# Minibinder mutations at an interface with glutamyl-tRNA amidotransferase

The target was glutamyl-tRNA amidotransferase from Candidatus Doudnabacteria, possibly a single domain of it.

Target sequence: MLQKQIDEDLKNAQKEKNEVKVSSLRNLKAAIKNAEIAKKGELTEADLIKVVAKKVKQHKDSIESFKQGNRTDLVDLEEQQMQVLQAYLPKAMSEEEVALIVASTISKLAATPADFGKVMKEVINQTGGGVDGSVVSRLVKEQLK

Starting binder sequence: GKEEEEKQKELFAEAQIFVKQVDHDKLQEFLKQLPDPKLPVELVIEYRKYEKEYNDKILDEYQ

The predicted pose of the binder on its target:
């Protein structure tokens, strides 16, 4: 399902001569292939979403470096490539939505501050790749006190 | 001073190893050990160059 869409989008980007999109999607396809090799099998849709989310994070890291170096030309390029990939991720969850999941998880587990890691693991699993782990960490710390 | 320059050269060389391997996970683990965990612009550019070569090779072999 998602892999077929990525393949079709790459073909279309090649026909349109959209070099930024072609570059971004080829990078993603290579990452998917590497993940398949490591798993020794086909990826589930959840696996694919994790691969996409990891590539988006890599773009965010590069953007930070290019901003620090005042290379706005390279920032713009990385942002364009990142936006191509973001289209495959689940809709981004608001902090309010994440906060509700954190509260629900804490209640379900009857969690105390000692359970921070357990709560983090469960919330990250429930939110998939739709939210930054640093946001989750902050919200969990705020609610566990 | 000379000692600070040598330390920076060693850190740059170590980061460059992971850049040439296109191993983002190990690169990030290494960078987290530094006071400033961000990769210099020159190494990010180099990473993208090696990444493209690596990606083209992978896709050509498995198409």
């Amino acid at each position: 399902m998602l892999q077929k869409q990525i393949d079709e989008d790459l073909k279309n980007a090649q026909k349109e001569k959209n070099e930024v999109k072609v570059s971004s999607l080829r990078n993603l396809k290579a990452a998917i292939k590497n993940a398949e090799i490591a798993k020794k099998g086909e990826l589930t849709e959840a696996d694919l979403i994790k691969v996409v989310a990891k590539k988006v994070k890599q773009h965010k890291d590069s953007i930070e470096s290019f901003k620090q170096g005042n290379r706005t030309d390279l920032v713009d390029l990385e942002e364009q490539q990142m936006q191509v990939l973001q289209a495959y991720l689940p809709k981004a969850m608001s902090e309010e939505e994440v906060a509700l999941i954190v509260a629900s998880t804490i209640s379900k587990l009857a969690a105390t501050p000692a359970d921070f890691g357990k709560v983090m693991k469960e919330v990250i699993n429930q939110t998939g790749g739709g939210v930054d782990g640093s946001v989750v960490s902050r919200l969990v710390k705020e609610q566990l006190k | 001073g000379k000692e600070e320059e040598e330390k920076q050269k060693e850190l740059f060389a170590e980061a460059q190893i992971f850049v040439k391997q296109v191993d983002h996970d190990k690169l990030q683990e290494f960078l987290k050990q530094l006071p400033d965990p961000k990769l210099p612009v020159e190494l990010v550019i180099e990473y993208r160059k090696y990444e493209k070569e690596y990606n083209d090779k992978i896709l050509d072999e498995y198409q």

All structures and binding effects described here were computed, and none was measured.

## The binder surface facing target R26 and A30

The first design carried D56Q in helix 3 of the binder, where D56 had formed a salt bridge with target R26. The mutation was predicted to be tolerated, with no change in rank, and the starting design was retained. Q56 hydrogen-bonded to R26, and binder K38 gained contact with target E64. A neutral polar partner apparently served the arginine as well as a charged one.

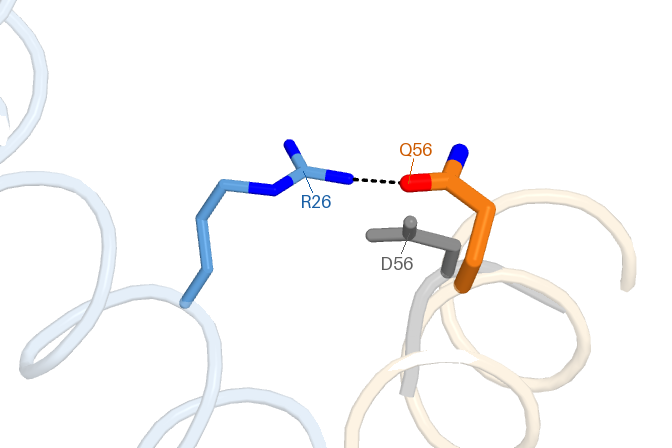
D56Q beside target R26, with the old side chain in gray, the new one in orange and target residues in blue. Here and below, any dashes link polar atoms that lie close in one sampled model; some don't hold up in repeat predictions, and the text doesn't count them.

N55Y replaced the neighboring binder asparagine, which had rested against target A30. This design ranked level with the start and was not kept. The larger ring reached target N27, A30 and A31, but binder I58 lost contact with A30, and binder R48 came close to the like-charged target K55. These costs may have offset the extra packing.

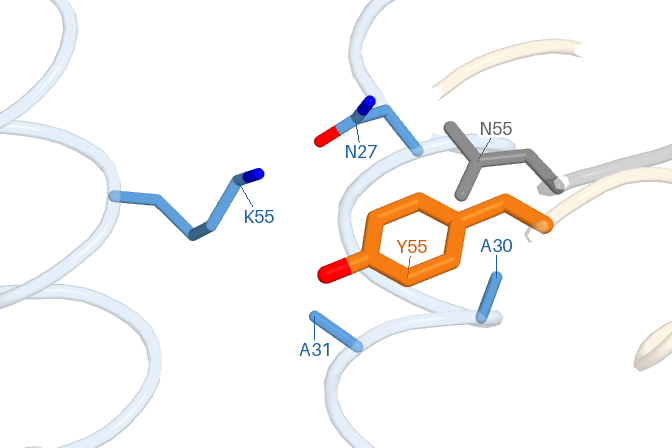
N55Y with target N27, A30, A31 and K55.

## Helix 2 and the length of helix 3

The next design combined H24L and Q28M in helix 2 with R48S in helix 3. H24 had lain against target Q58 and Q28 had grazed target D61, while R48 had made a hydrogen bond to target S62 and a salt bridge with target E78. The combination ranked lower and was discarded. L24 still met Q58 and M28 settled against D61, but S48 had no lasting contact. Loss of the arginine's long, charged reach was the likeliest cause, although it was not tested alone.

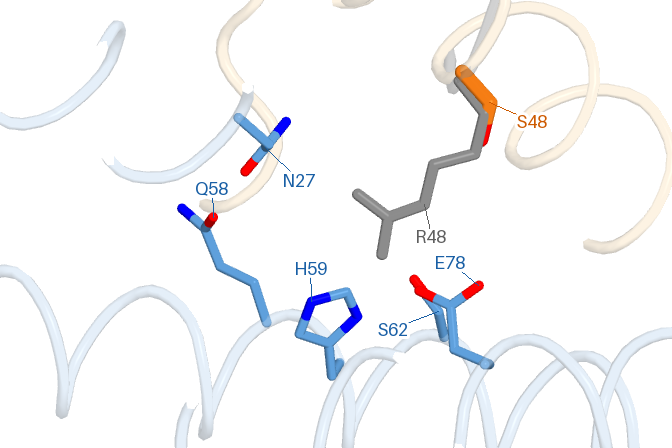
R48S with nearby target residues, including S62 and E78.

K38L altered a binder lysine near the start of helix 3 that had only brushed target E64, S65 and Q68. The predicted effect was neutral, so the lysine stayed. L38 leaned on E64, binder H24 gained a hydrogen bond to target Q58, and binder D60 paired with target R26. Meanwhile, binder I58 and Y62 lost their packing on target A30 and I37, respectively, and the gains and losses may have canceled.

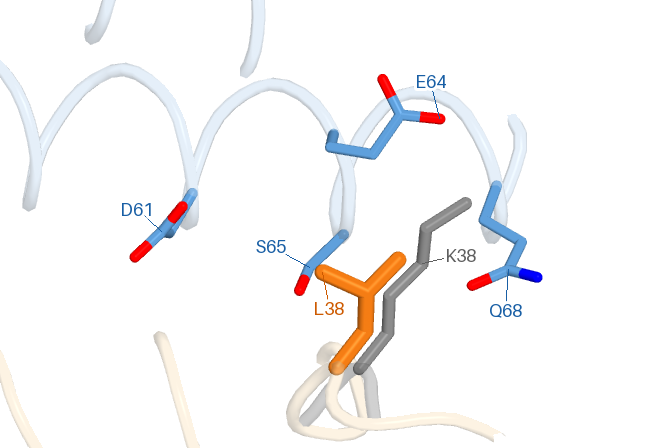
K38L with target D61, E64, S65 and Q68.

At the other end of helix 3, Y62N removed a ring that had lain across target K33 and I37. The ranking hardly moved, and the start remained the best design so far. N62 made only glancing contact with K33, while binder D60 gained a salt bridge with target R26. Either the ring contributed little or the new ion pair compensated for it.

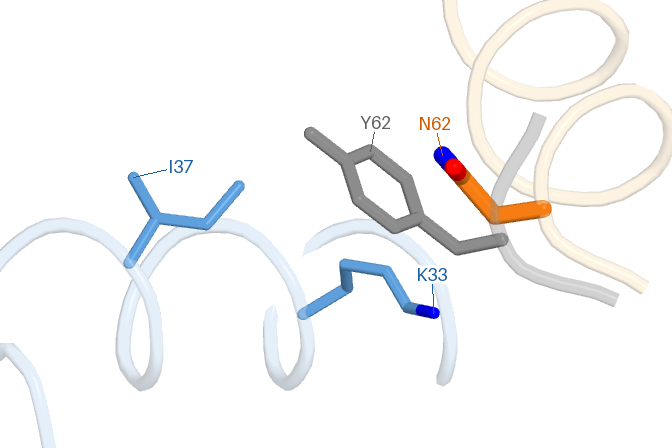
Y62N with target K33 and I37.

D56Y put an aromatic side chain in place of the binder aspartate paired with target R26. It was predicted to neither stabilize nor destabilize the complex and was not adopted. Y56 scarcely reached R26, and binder I58 picked up contact with target N34. As with D56Q, the salt bridge appeared dispensable.

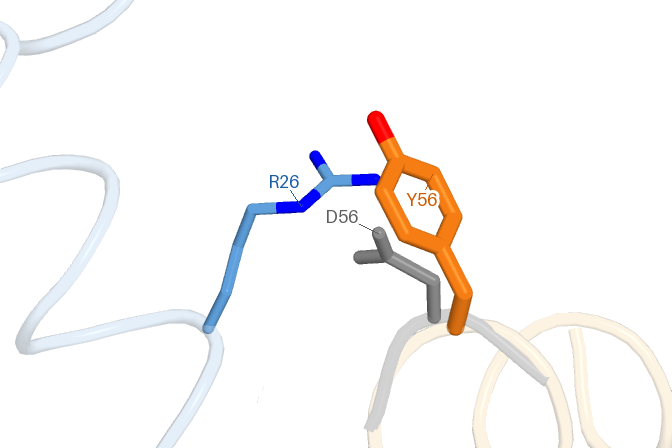
D56Y beside target R26.

L39F, I45L and L59A were introduced together in helix 3. The backbone of L39 had hydrogen-bonded to target S65, I45 had packed against target F66 and L74, and L59 had covered target R26, K29 and A30. The set was predicted to destabilize the complex and was dropped. L45 kept the isoleucine's partners, but neither F39 nor A59 held a steady contact. Alanine was probably too short to cover A30 and the aliphatic stems of the basic residues, though either of the other mutations could have contributed.

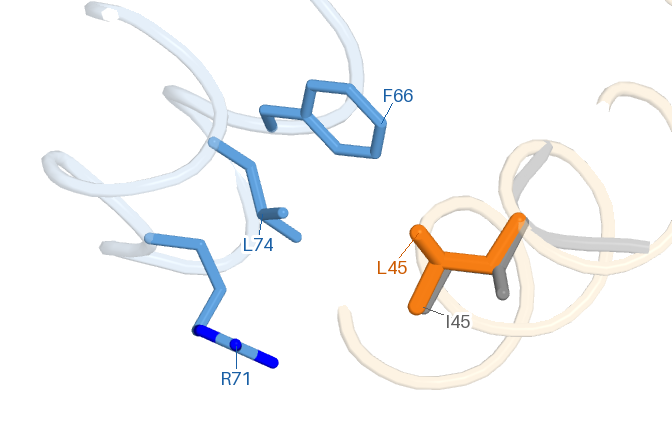
I45L with target F66, R71 and L74.

Y62D exchanged the binder tyrosine lying on target K33 and I37 for an acid. The mutation was predicted to be tolerated without benefit, leaving the starting design in place. D62 formed no lasting contact, even with the positively charged K33, and binder D25 lost its salt bridge with target K54. Together with Y62N, this suggested that little depended on the ring.

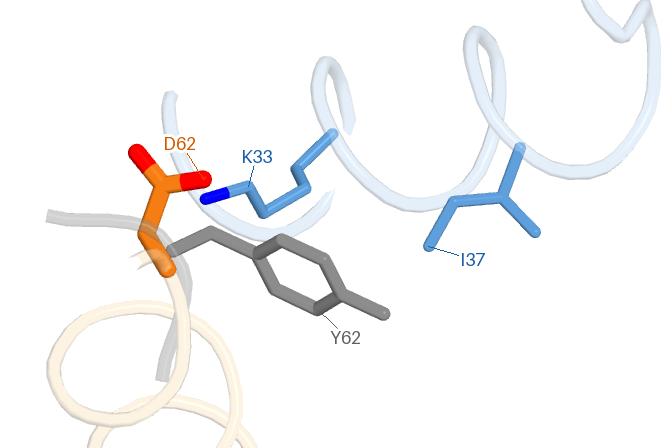
Y62D with target K33 and I37.

## The surfaces around target N27, Q58 and E78

Another design joined H24F in helix 2 to N55D and I58V in helix 3. H24 had contacted target Q58, N55 target A30, and I58 both A30 and target K33. It ranked higher and became the best design so far, with all three mutations carried forward. F24 spanned Q58 and target D61, D55 added a hydrogen bond to target N27 while staying on A30, and V58 kept the isoleucine's partners. Binder V44 and I45 lost contact with target S62 and F66, respectively. Broader ring packing and the added hydrogen bond were plausible sources of the gain, but no single mutation could be credited.

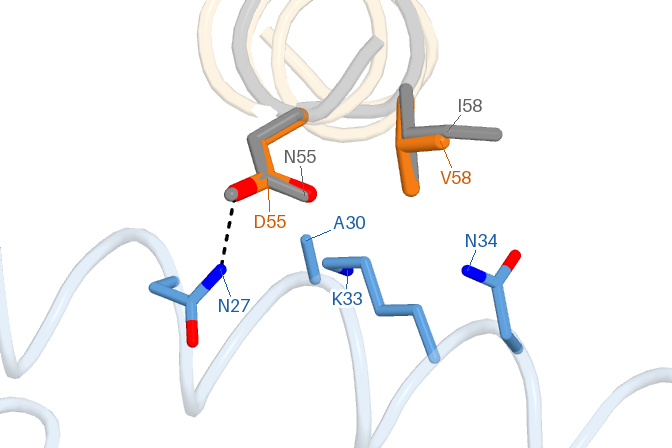
I58V and N55D with target N27, A30, K33 and N34.

On this new background, V44I, E51T and L59R were made in helix 3. V44 had rested on target F66, E51 had hydrogen-bonded to target N27 and formed a salt bridge with target K55, and L59 had covered target R26, K29 and A30. The design ranked far lower and was rejected. It could not be placed reliably on the target, so its contacts were unknown. Threonine lacks the reach and charge of glutamate, and R59 would have faced positive residues; either might have disrupted the interface.

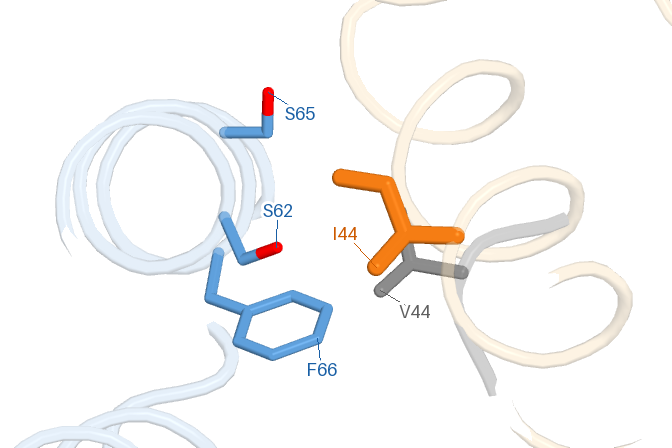
V44I with target S62, S65 and F66.

F24L, R48H and D55Q came next. Binder F24 had lain across target Q58 and D61, R48 had engaged target S62 and E78, and D55 had contacted target N27 and A30. Together the mutations were predicted to be severely damaging, and none was retained. No dependable binding geometry emerged. Histidine, shorter than arginine and mostly uncharged, would be a poor partner for E78, but the changes at positions 24 and 55 could also have mattered.

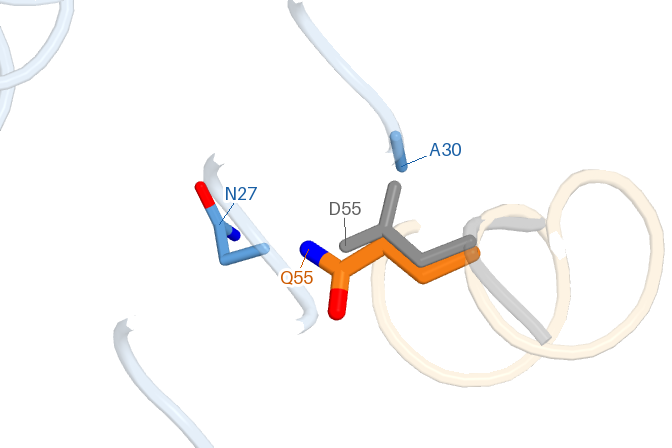
D55Q with target N27 and A30.

The following design contained R48K, D55E and V58A. Binder R48 had bonded to target S62 and E78, D55 had met target N27 and A30, and V58 had sat against A30 and target K33. It ranked below the best design so far and was set aside. K48 preserved the salt bridge with E78 but not the hydrogen bond to S62, and E55 kept the aspartate's partners. A58 traded side-chain packing for a backbone hydrogen bond to K33, and binder D60 paired with target R26. Lysine's more limited hydrogen bonding or alanine's small surface could have explained the decline.

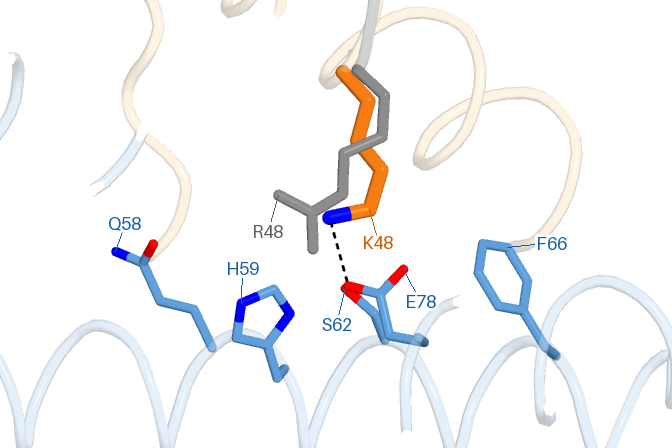
R48K with nearby target residues, including S62, F66 and E78.

E51H alone replaced the binder glutamate that had linked target N27 and K55. It was predicted to destabilize the complex greatly, and the glutamate was kept. The model gave no trustworthy arrangement of the two chains. This single mutation showed how sensitive position 51 was, probably because a long, flexible carboxylate could both accept a hydrogen bond and pair with the lysine. The same need would fit the earlier design containing E51T.

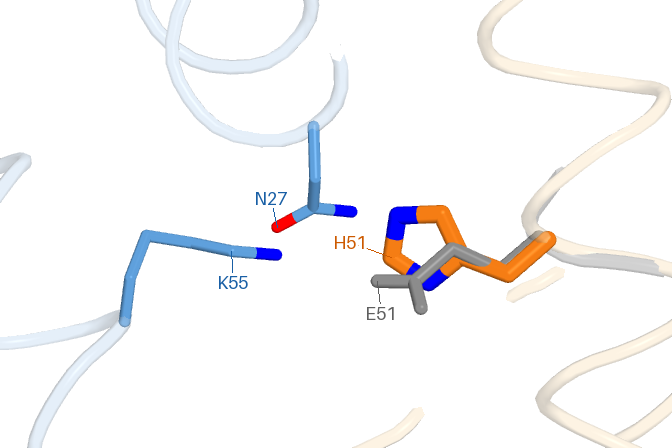
E51H with target N27 and K55.

D25N and L31E in helix 2 were combined with L59F in helix 3. D25 had formed a salt bridge with target K54, L31 had lightly touched target S65, and L59 had lain over target R26, K29 and A30. The rank fell sharply, and the design was abandoned. With the binder's placement uncertain, contacts could not explain the result. A charge at position 31 might have disturbed the binder's own packing, or F59 might have been too bulky. The D25 salt bridge was a weaker suspect, since the Y62D design had lost it without penalty.

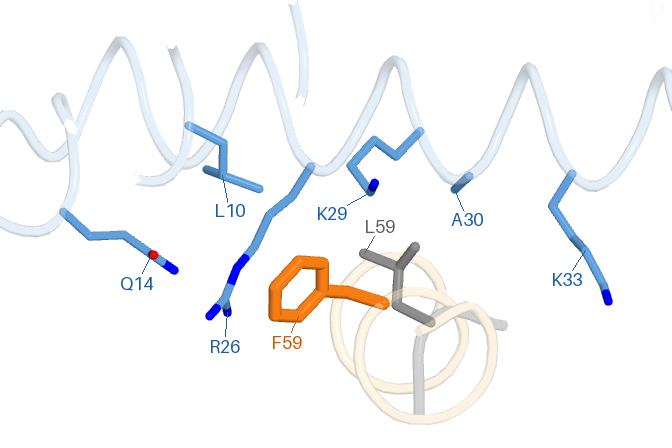
L59F with nearby target residues, including R26, K29, A30 and K33.

## The start of helix 3 and outlying positions

P40I changed a proline early in binder helix 3 that had only skimmed target S65. The mutation was predicted to be advantageous and was carried forward in a new best design so far. I40 packed against S65, and binder I45 regained its contact with target F66. The branched side chain probably filled space that proline had left open, and may have helped seat this stretch of the helix against the target's aromatic ring.

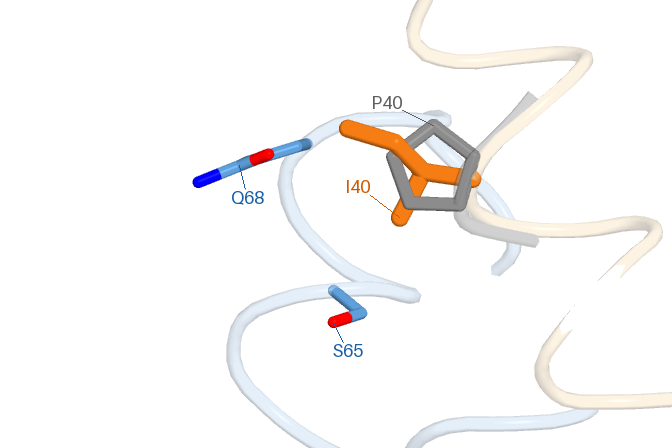
P40I with target S65 and Q68.

E46Q neutralized a helix 3 glutamate that had made no persistent contact with the target. The rank was essentially unchanged, and the mutation was not kept. Q46 likewise stayed clear of the target, which probably explained why the charge mattered so little.

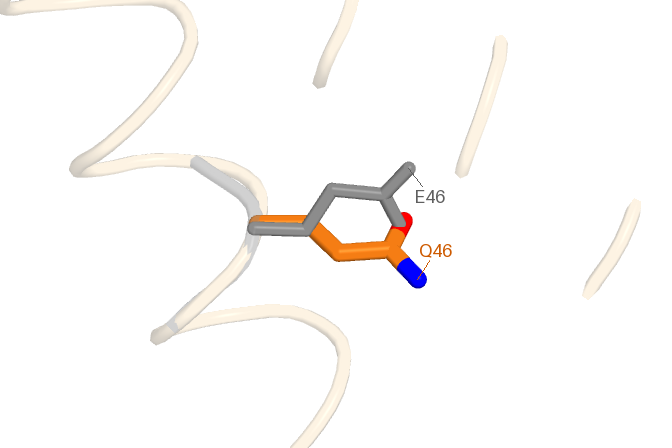
E46Q, with no target residue close enough to be drawn.

V19A and Q21E, at helix 1 positions without steady target contacts, were tested with P37G, which removed a helix 3 proline resting on target Q68. The set was predicted to be tolerated but did not displace the best design so far. A19 and E21 remained off the interface, G37 grazed Q68 and target G69, and binder V41 gained contact with G69. Binder D25, Q28 and I45 lost their respective contacts with target K54, D61 and F66. The contacts did not explain why these losses cost so little.

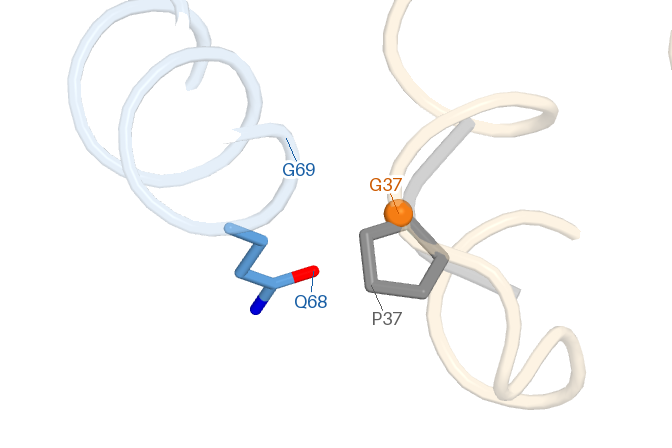
P37G with target Q68 and G69.

D56S shortened the binder residue that formed a salt bridge with target R26. This design ranked alongside the best design so far, and the aspartate was retained. S56 made only marginal contact with R26. In agreement with D56Q and D56Y, the ion pair seemed to add little, perhaps because water competed for it.

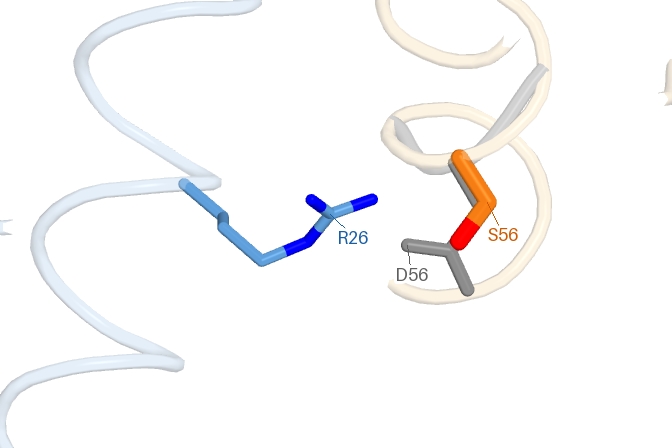
D56S beside target R26.

## The complex and the target's preferences

The best design overall carried H24F, P40I, N55D and I58V. It ranked far higher than the start, and its interface was predicted with confidence.

Final binder sequence: GKEEEEKQKELFAEAQIFVKQVDFDKLQEFLKQLPDPKLIVELVIEYRKYEKEYDDKVLDEYQ

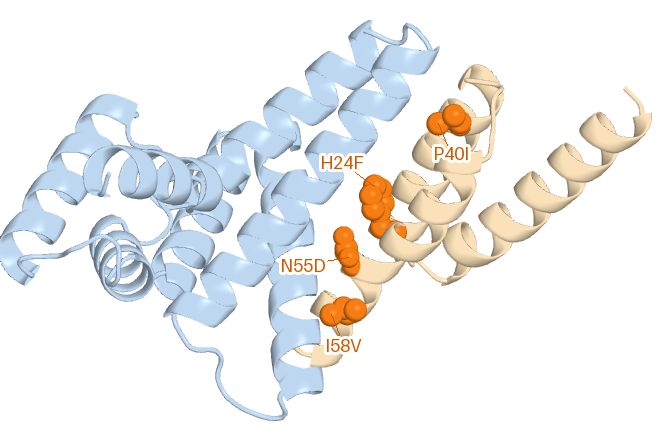
The whole final complex, with the target in pale blue, the binder in pale orange and side chains that differ from the start as orange spheres.

The predictions favored a binder whose helix 3 combined long charged side chains with aliphatic packing. The clearest preference was for glutamate at binder position 51, facing target N27 and K55. Arginine at 48, reaching target S62 and E78, and leucine at 59, covering target R26, K29 and A30, also appeared important. Every design that replaced either ranked lower, although always in the company of other mutations.

Isoleucine at binder position 40, against target S65, was the only individually demonstrated predicted gain. Nearby, binder V41, V44 and I45 supplied a nonpolar surface for target F66. An aromatic ring at 24 over target Q58 and D61, aspartate at 55 beside target N27, and valine at 58 against target A30 and K33 were favored as a group. Binder Y54 contacted target N34 but was never varied.

Binder positions 38, 46, 56 and 62 accepted the substitutions tried, without predicted benefit. The predictions argued most directly against histidine at 51, and more tentatively against giving up the arginine at 48 or placing a very small, aromatic or positively charged side chain at 59.